Student: An exposed tyrosine stands out on the mostly helical site of this target, the uncharacterized 14.6 kDa protein from the mobD-ri intergenic region of phage T4. The binder is a nanobody, numbered sequentially rather than by an antibody scheme.

The target sequence is: MKFSDFSQSGKPSKADEYLGLLMAAQAYFHSAHFETKSYARHKAYDFIFSELPDLIDKFGEQYLGYSGRKYTPSIPDASKLPTDTIKMIDRILDQSNSIYKEMPPAIQSTIDDITGMFYQSKYLLSLE

The starting nanobody is: EVQLVESGGGVVQPGRSLRLSCAASGFTFRLFFMHWVRQAPGKGLEWIGNIPYKGSANYNPSLKSLVTISRDDSTNTLYLQMNSLRAEDTAIYYCARALPGPPVLGVEGLPYWGKGTLVTVSS

Predicted complex (target, then binder):
């Protein structure tokens, strides 16, 4: 019996994986918010995890409504995430790009909001 | 759909001050850098500056002493305060937004623009 045999719901789509990464990012940046000794970084991480819940929900509902698919959980294990928060942001931006062209304009607009937030976050994290 | 509407232009005497506004809609305003650009009659586009959410504005060095950019994220409004206006400040002033990406420090890469508001500095 293979490990995959316990998951009879089928393979996660790229969008399921993206959604899983965004949900993991919510806890990831909340943890970074507690861990940092920098007040500037503390506020930048606050911006990220505070904006993510509505963005996650909007993307997920739009995608599931558009695709007609059932959601297939694909949240990555914390041990597999980058320890560097900038590398984590870059991973999220890469996955945003990987699905962008396949989405209708309404979902592309939501991905634009997600990536806009993360690019602004990189700027904020570059400040002292 | 991204919409940007400038207002507050008009005729003003040299040495006076003027505040321009830009009303934004069709996107989540606080998640984006917002920009001001101007175009004097017969001239090319001149980038004035930008401003992130809850951060300091970045300015064209040649205009830094003359302008202040601010934003009100509760009303989705971008502002440009201009002081000590001169005849060469006569221009159409536009607000703009970039595609998601690294901060843009110039006019290239600004696909979303308003219709502009005319400022005429005249004696």
């Amino acid at each position: 019996m293979k490990f995959s045999d316990f998951s009879q719901s089928g393979k996660p789509s790229k969008a399921d994986e993206y959604l899983g990464l965004l949900m993991a990012a919510q806890a990831y940046f909340h943890s970074a918010h507690f861990e940092t000794k920098s007040y500037a970084r503390h506020k930048a991480y606050d911006f990220i995890f505070s904006e993510l819940p509505d963005l996650i929900d909007k993307f997920g509902e739009q995608y599931l409504g558009y695709s007609g698919r059932k959601y297939t959980p694909s949240i990555p294990d914390a041990s597999k995430l980058p320890t560097d928060t900038i590398k984590m942001i870059d991973r999220i931006l890469d996955q945003s790009n990987s699905i962008y062209k396949e989405m209708p304009p309404a979902i592309q607009s939501t991905i634009d909001d997600i990536t806009g937030m993360f690019y602004q976050s990189k700027y904020l994290l570059s400040l002292e | 759909e991204v919409q940007l509407v400038e207002s507050g232009g008009g005729v003003v005497q040299p040495g006076r001050s003027l505040r321009l506004s830009c009303a934004a809609s069709g996107f989540t305003f606080r998640l984006f850098f917002m920009h001001w650009v101007r175009q004097a009659p017969g001239k090319g586009l001149e980038w004035i500056g930008n401003i992130p959410y809850k951060g300091s504005a970045n300015y064209n060095p040649s205009l830094k002493s003359l302008v202040t950019i601010s934003r009100d994220d509760s009303t989705n409004t971008l502002y440009l305060q201009m002081n000590s206006l001169r005849a060469e400040d006569t221009a159409i002033y536009y607000c703009a937004r970039a595609l998601p990406g690294p901060p843009v420090l110039g006019v290239e890469g600004l696909p979303y623009w308003g219709k502009g508001t005319l400022v005429t500095v005249s004696s």

How do they meet?

Tutor: Every structure and outcome here comes from comparing computed predictions, with nothing measured. That tyrosine, the target's Y123, touches the binder's F33, P52 and P103, one from each CDR loop. CDR1 also reaches the target's acidic E51 and D113 and its hydrophobic F47, L55 and M117.

Student: The binder's L31 lies against those last five residues. Its Y53 touches target F47 and makes a backbone hydrogen bond to Q120, while its P102 rests on target Y119. With L31->Y + Y53->F + P102->V, would the complex be more or less stable?

Tutor: Less stable, by prediction, so the starting design remains the running best. The mutant cannot be placed reliably on the target, so its contacts offer no explanation.

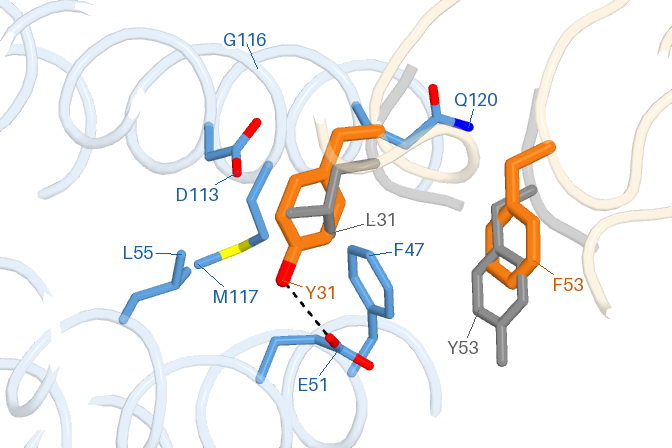
L31->Y and Y53->F are shown with old side chains gray, new ones orange, and target residues, including F47, E51 and Q120, blue. Each close-up shows one of several predicted models, with close polar atoms joined by dashes; a bond that most other predictions lack is treated as absent in the text.

Student: The binder's F32, in CDR1, leans on target D113. Does binding get worse or better with L31->Y + F32->Y + Y53->F?

Tutor: Better, the prediction says, and this becomes the running best. Y31 adds contact with target G116 and a hydrogen bond to E51, Y32 hydrogen-bonds to D113, and F53 lies against F47 and Q120. A ring at 31 may fill the patch more fully than leucine, though no substitution can be credited alone.

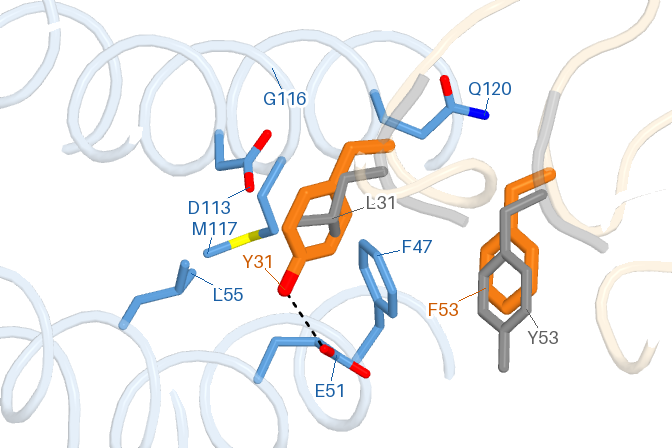
L31->Y and Y53->F appear beside target F47, E51, G116 and Q120.

Student: The binder's N58, in CDR2, only grazes target Y123. True or false: Y31->F + F53->Y + N58->H, which also alters two of those rings, changes binding very little.

Tutor: False; predicted binding improves, and all three carry forward. F31 keeps the same neighbours without the bond to target E51, suggesting that the hydroxyl is dispensable. Y53 keeps the contacts of F53, and H58 still only grazes Y123. The binder's Y32 gains a bond to the backbone of D113, but the source of the improvement is unclear.

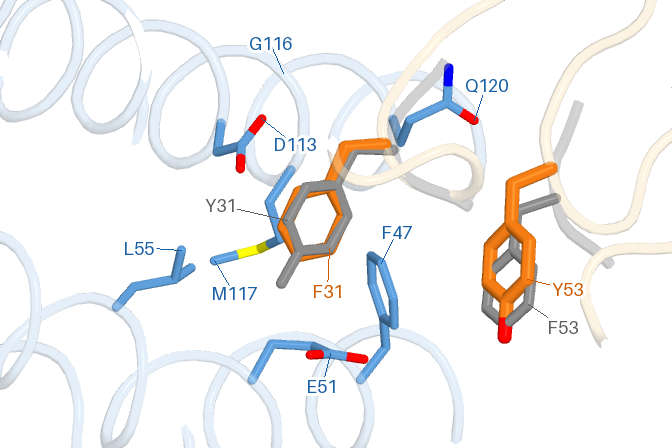
Y31->F and F53->Y are drawn with target F47, L55, M117 and Q120.

Student: The binder's F27, in CDR1, has no lasting target contact, and G101, in CDR3, brushes target Y119. Would F27->K + G101->A make the complex more or less stable?

Tutor: Far less stable in the model, so neither is kept. Their own contacts are unchanged, but the binder's T28 and Y53 lose hydrogen bonds to target D113 and Q120, respectively. Perhaps F27 supports its loop from within, or G101 permits a bend that alanine resists.

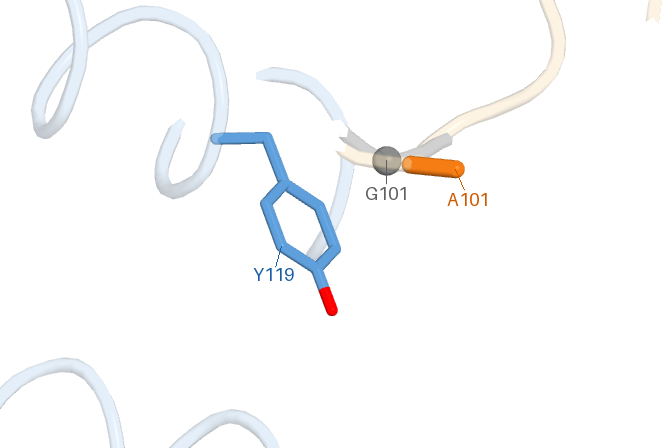
G101->A is shown near target Y119.

Student: The binder's Y32 hydrogen-bonds to target D113 and to the backbone of D112 and D113. Is binding worse or better with Y32->F?

Tutor: It is predicted to be better, giving a new running best. F32 gives up those bonds and settles on target G116. The binder's T28 gains a backbone bond to D113, and H58 closes onto Y123. Glycine leaves an open spot on a helix, which plausibly suits a plain ring. Hydrogen bonds do not always repay the cost of taking polar groups out of water.

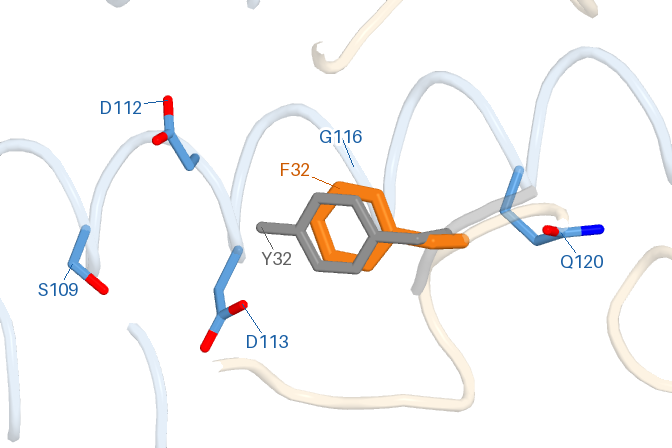
Y32->F appears with target D112, D113 and G116.

Student: Neither G55 in the binder's CDR2 nor L105 in CDR3 touches the target consistently. True or false: G55->A + L105->I makes little difference to binding.

Tutor: False; computed binding improves, and both stay. A55 just reaches target Y123, L124 and L127, while I105 remains out of steady contact. The added methyl may cover a little of that hydrophobic edge, but the two effects cannot be separated.

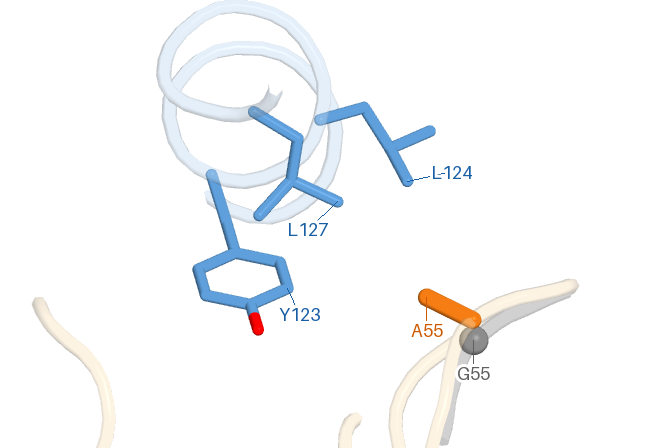
G55->A is shown beside target Y123, L124 and L127.

Student: The binder's P111, in CDR3, also lacks a steady partner. Would P111->V leave the complex more or less stable?

Tutor: Slightly more stable, as modelled, so it joins the running best. V111 finds no partner either, and the contacts do not explain the small gain.

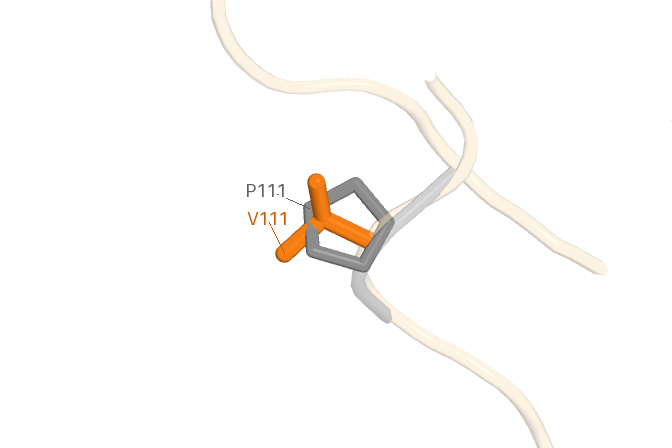
P111->V is shown with no target residue near enough to draw.

Student: The binder's R30 forms a salt bridge with target E51, P52 rests on Y123, and Y53 meets F47 and Q120. Does R30->P + P52->L + Y53->L make binding worse or better?

Tutor: Far worse, according to the prediction, and the mutant is dropped. No trustworthy arrangement of the complex emerges. Proline cannot make the salt bridge, and removing one proline while adding another could reshape both loops, but any of the three might be responsible.

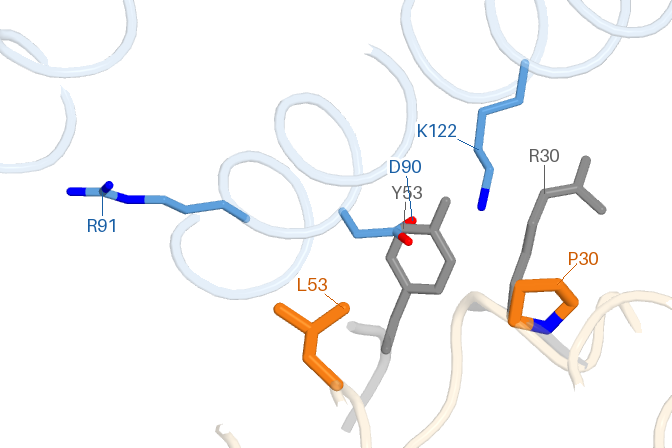
Y53->L and R30->P are shown with the old binder laid onto the new pose, near target D90, R91 and K122.

Student: Take the binder's Y53 alone, against target F47 and Q120. True or false: Y53->H hardly changes binding.

Tutor: False; modelled binding deteriorates, so tyrosine stays. H53 keeps the same partners, but the binder's F31 loses target G116 and F33 loses Q120. The smaller, more polar ring may support the neighbouring aromatics less well.

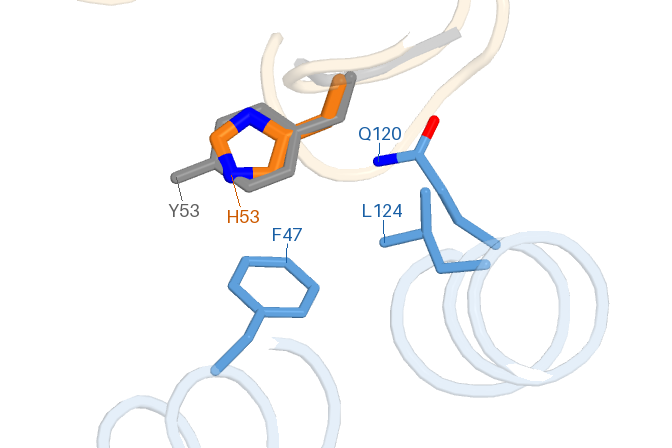
Y53->H appears with target F47, Q120 and L124.

Student: If R30->Y alone replaces the binder arginine that pairs with target E51, is the complex more or less stable?

Tutor: It is expected to be far less stable, and R30 is retained. The binder's placement again becomes uncertain. Both mutants lacking this arginine fare badly, which suggests that its positive charge opposite E51 helps anchor CDR1.

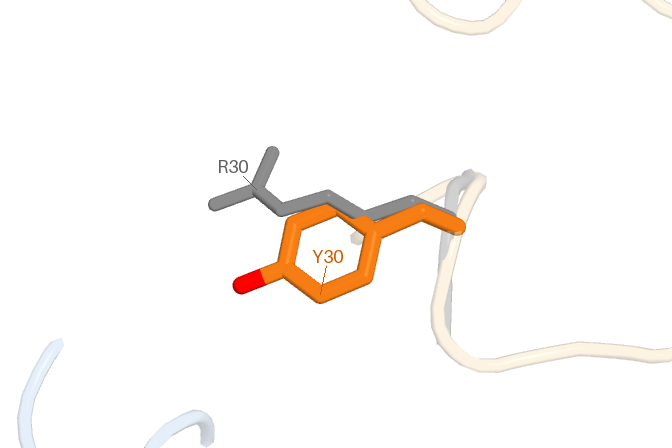
R30->Y is shown with the old binder laid onto the new pose and no target residue close enough to draw.

Student: The binder's A55 skims target Y123, L124 and L127, and P100, in CDR3, sits against D112 and T115. Is binding worse or better with A55->L + P100->T?

Tutor: Far worse in the prediction, so the running best stands. L55 presses more fully on its three neighbours, but T100 loses target T115, and the binder's F33 and Y53 no longer pack against Q120. Leucine may push CDR2 out of position, or CDR3 may need proline's rigidity.

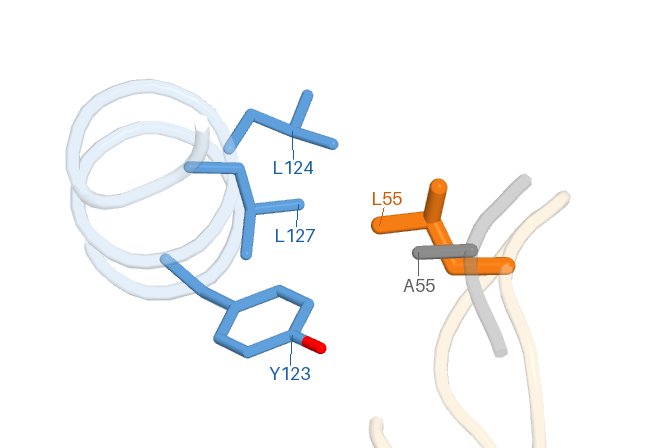
A55->L is drawn beside target Y123, L124 and L127.

Student: True or false: changing only that proline beside target D112 and T115, with P100->Q, has little effect on binding.

Tutor: False; predicted binding deteriorates greatly, and proline stays. Q100 hydrogen-bonds to target N97 and T115 and touches the target's own Y100. However, the binder's T28 loses its backbone bond to D113, and F33 again loses Q120. Proline probably holds a loop shape that seats the rest of the interface, which would also fit the threonine result.

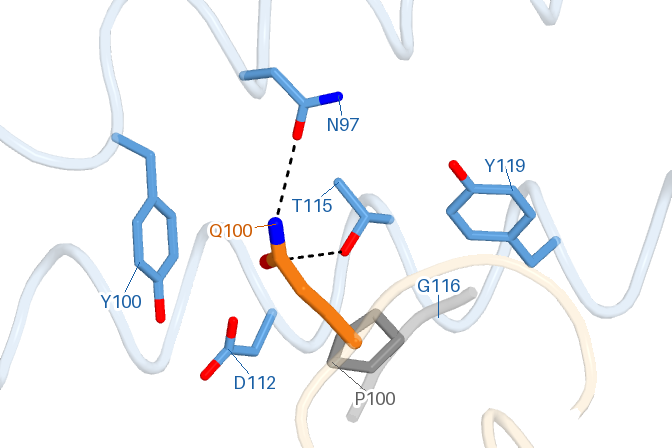
P100->Q appears among target N97, Y100, D112 and T115.

Student: The binder's F31 fills the patch around target L55 and M117, Y53 meets F47 and Q120, and P102 rests on Y119. Would F31->Y + Y53->F + P102->L give a more or less stable complex?

Tutor: A far less stable one, as computed, so none is kept. Y31 regains its bond to target E51, but F53 lacks the backbone bond to Q120 and L102 leaves Y119. Y31 and F53 occur together in an earlier improvement, whereas both mutants replacing P102 do worse. That points to the proline without isolating it.

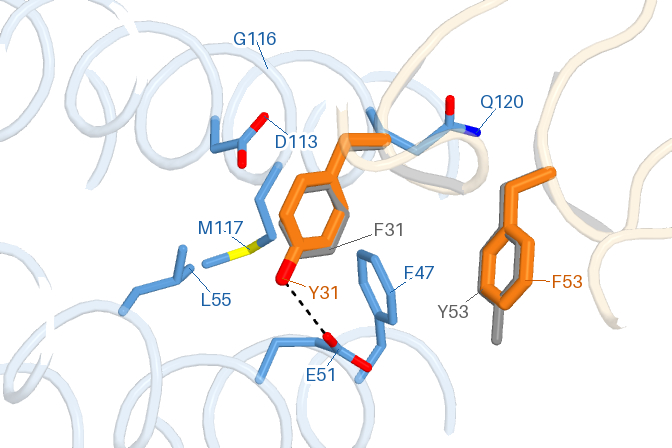
F31->Y and Y53->F are shown with target F47, E51, M117 and Q120.

Student: The binder's T28, in CDR1, holds target D113 through backbone and side-chain hydrogen bonds. Does binding get worse or better with T28->N?

Tutor: Slightly worse, by prediction, so threonine remains. N28 keeps those bonds and adds packing against D113, so the contacts leave the small loss unexplained.

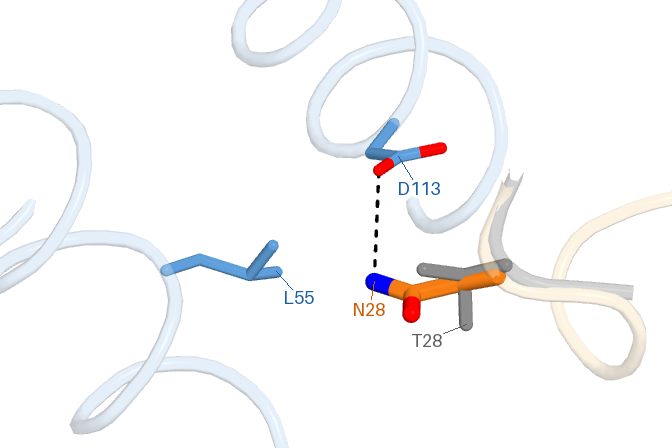
T28->N appears beside target L55 and D113.

Student: Which design is best overall?

Tutor: The one that differs from the start by L31->F + G55->A + N58->H + L105->I + P111->V. It is predicted to bind far better than the starting nanobody, with a confidently modelled interface.

Its sequence is: EVQLVESGGGVVQPGRSLRLSCAASGFTFRFFFMHWVRQAPGKGLEWIGNIPYKASAHYNPSLKSLVTISRDDSTNTLYLQMNSLRAEDTAIYYCARALPGPPVIGVEGLVYWGKGTLVTVSS

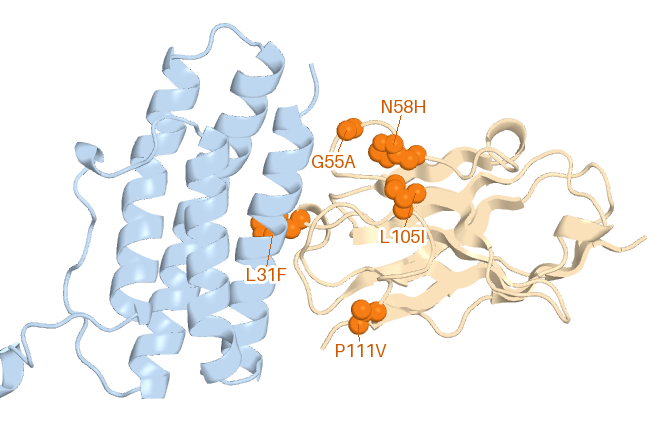
The whole final complex is shown with the target pale blue, the binder pale orange, and side chains that differ from the start as orange spheres.

Student: So what does this target want from a binder?

Tutor: The predictions favor an aromatic face with polar anchors beside it. In CDR1, that means phenylalanines at 31 on the target's F47, L55 and M117 patch, at 32 over G116, and at 33 against Q120 and Y123. Alongside them, the binder's R30 pairs with target E51 and its T28 bonds to D113.

In CDR2, they favor a large aromatic at 53 against target F47 and Q120, and probably a small side chain at 55. The binder's P52 and H58 meet target Y123, with H58 also hydrogen-bonding to it. In CDR3, prolines at 100, 102 and 103 lie along the target helix from D112 to Y123.

They argue against removing R30, replacing P100 or probably P102, adding a hydroxyl at 32, putting histidine at 53, or combining lysine at 27 with alanine at 101. An extra contact at one position is a poor trade when it unseats others.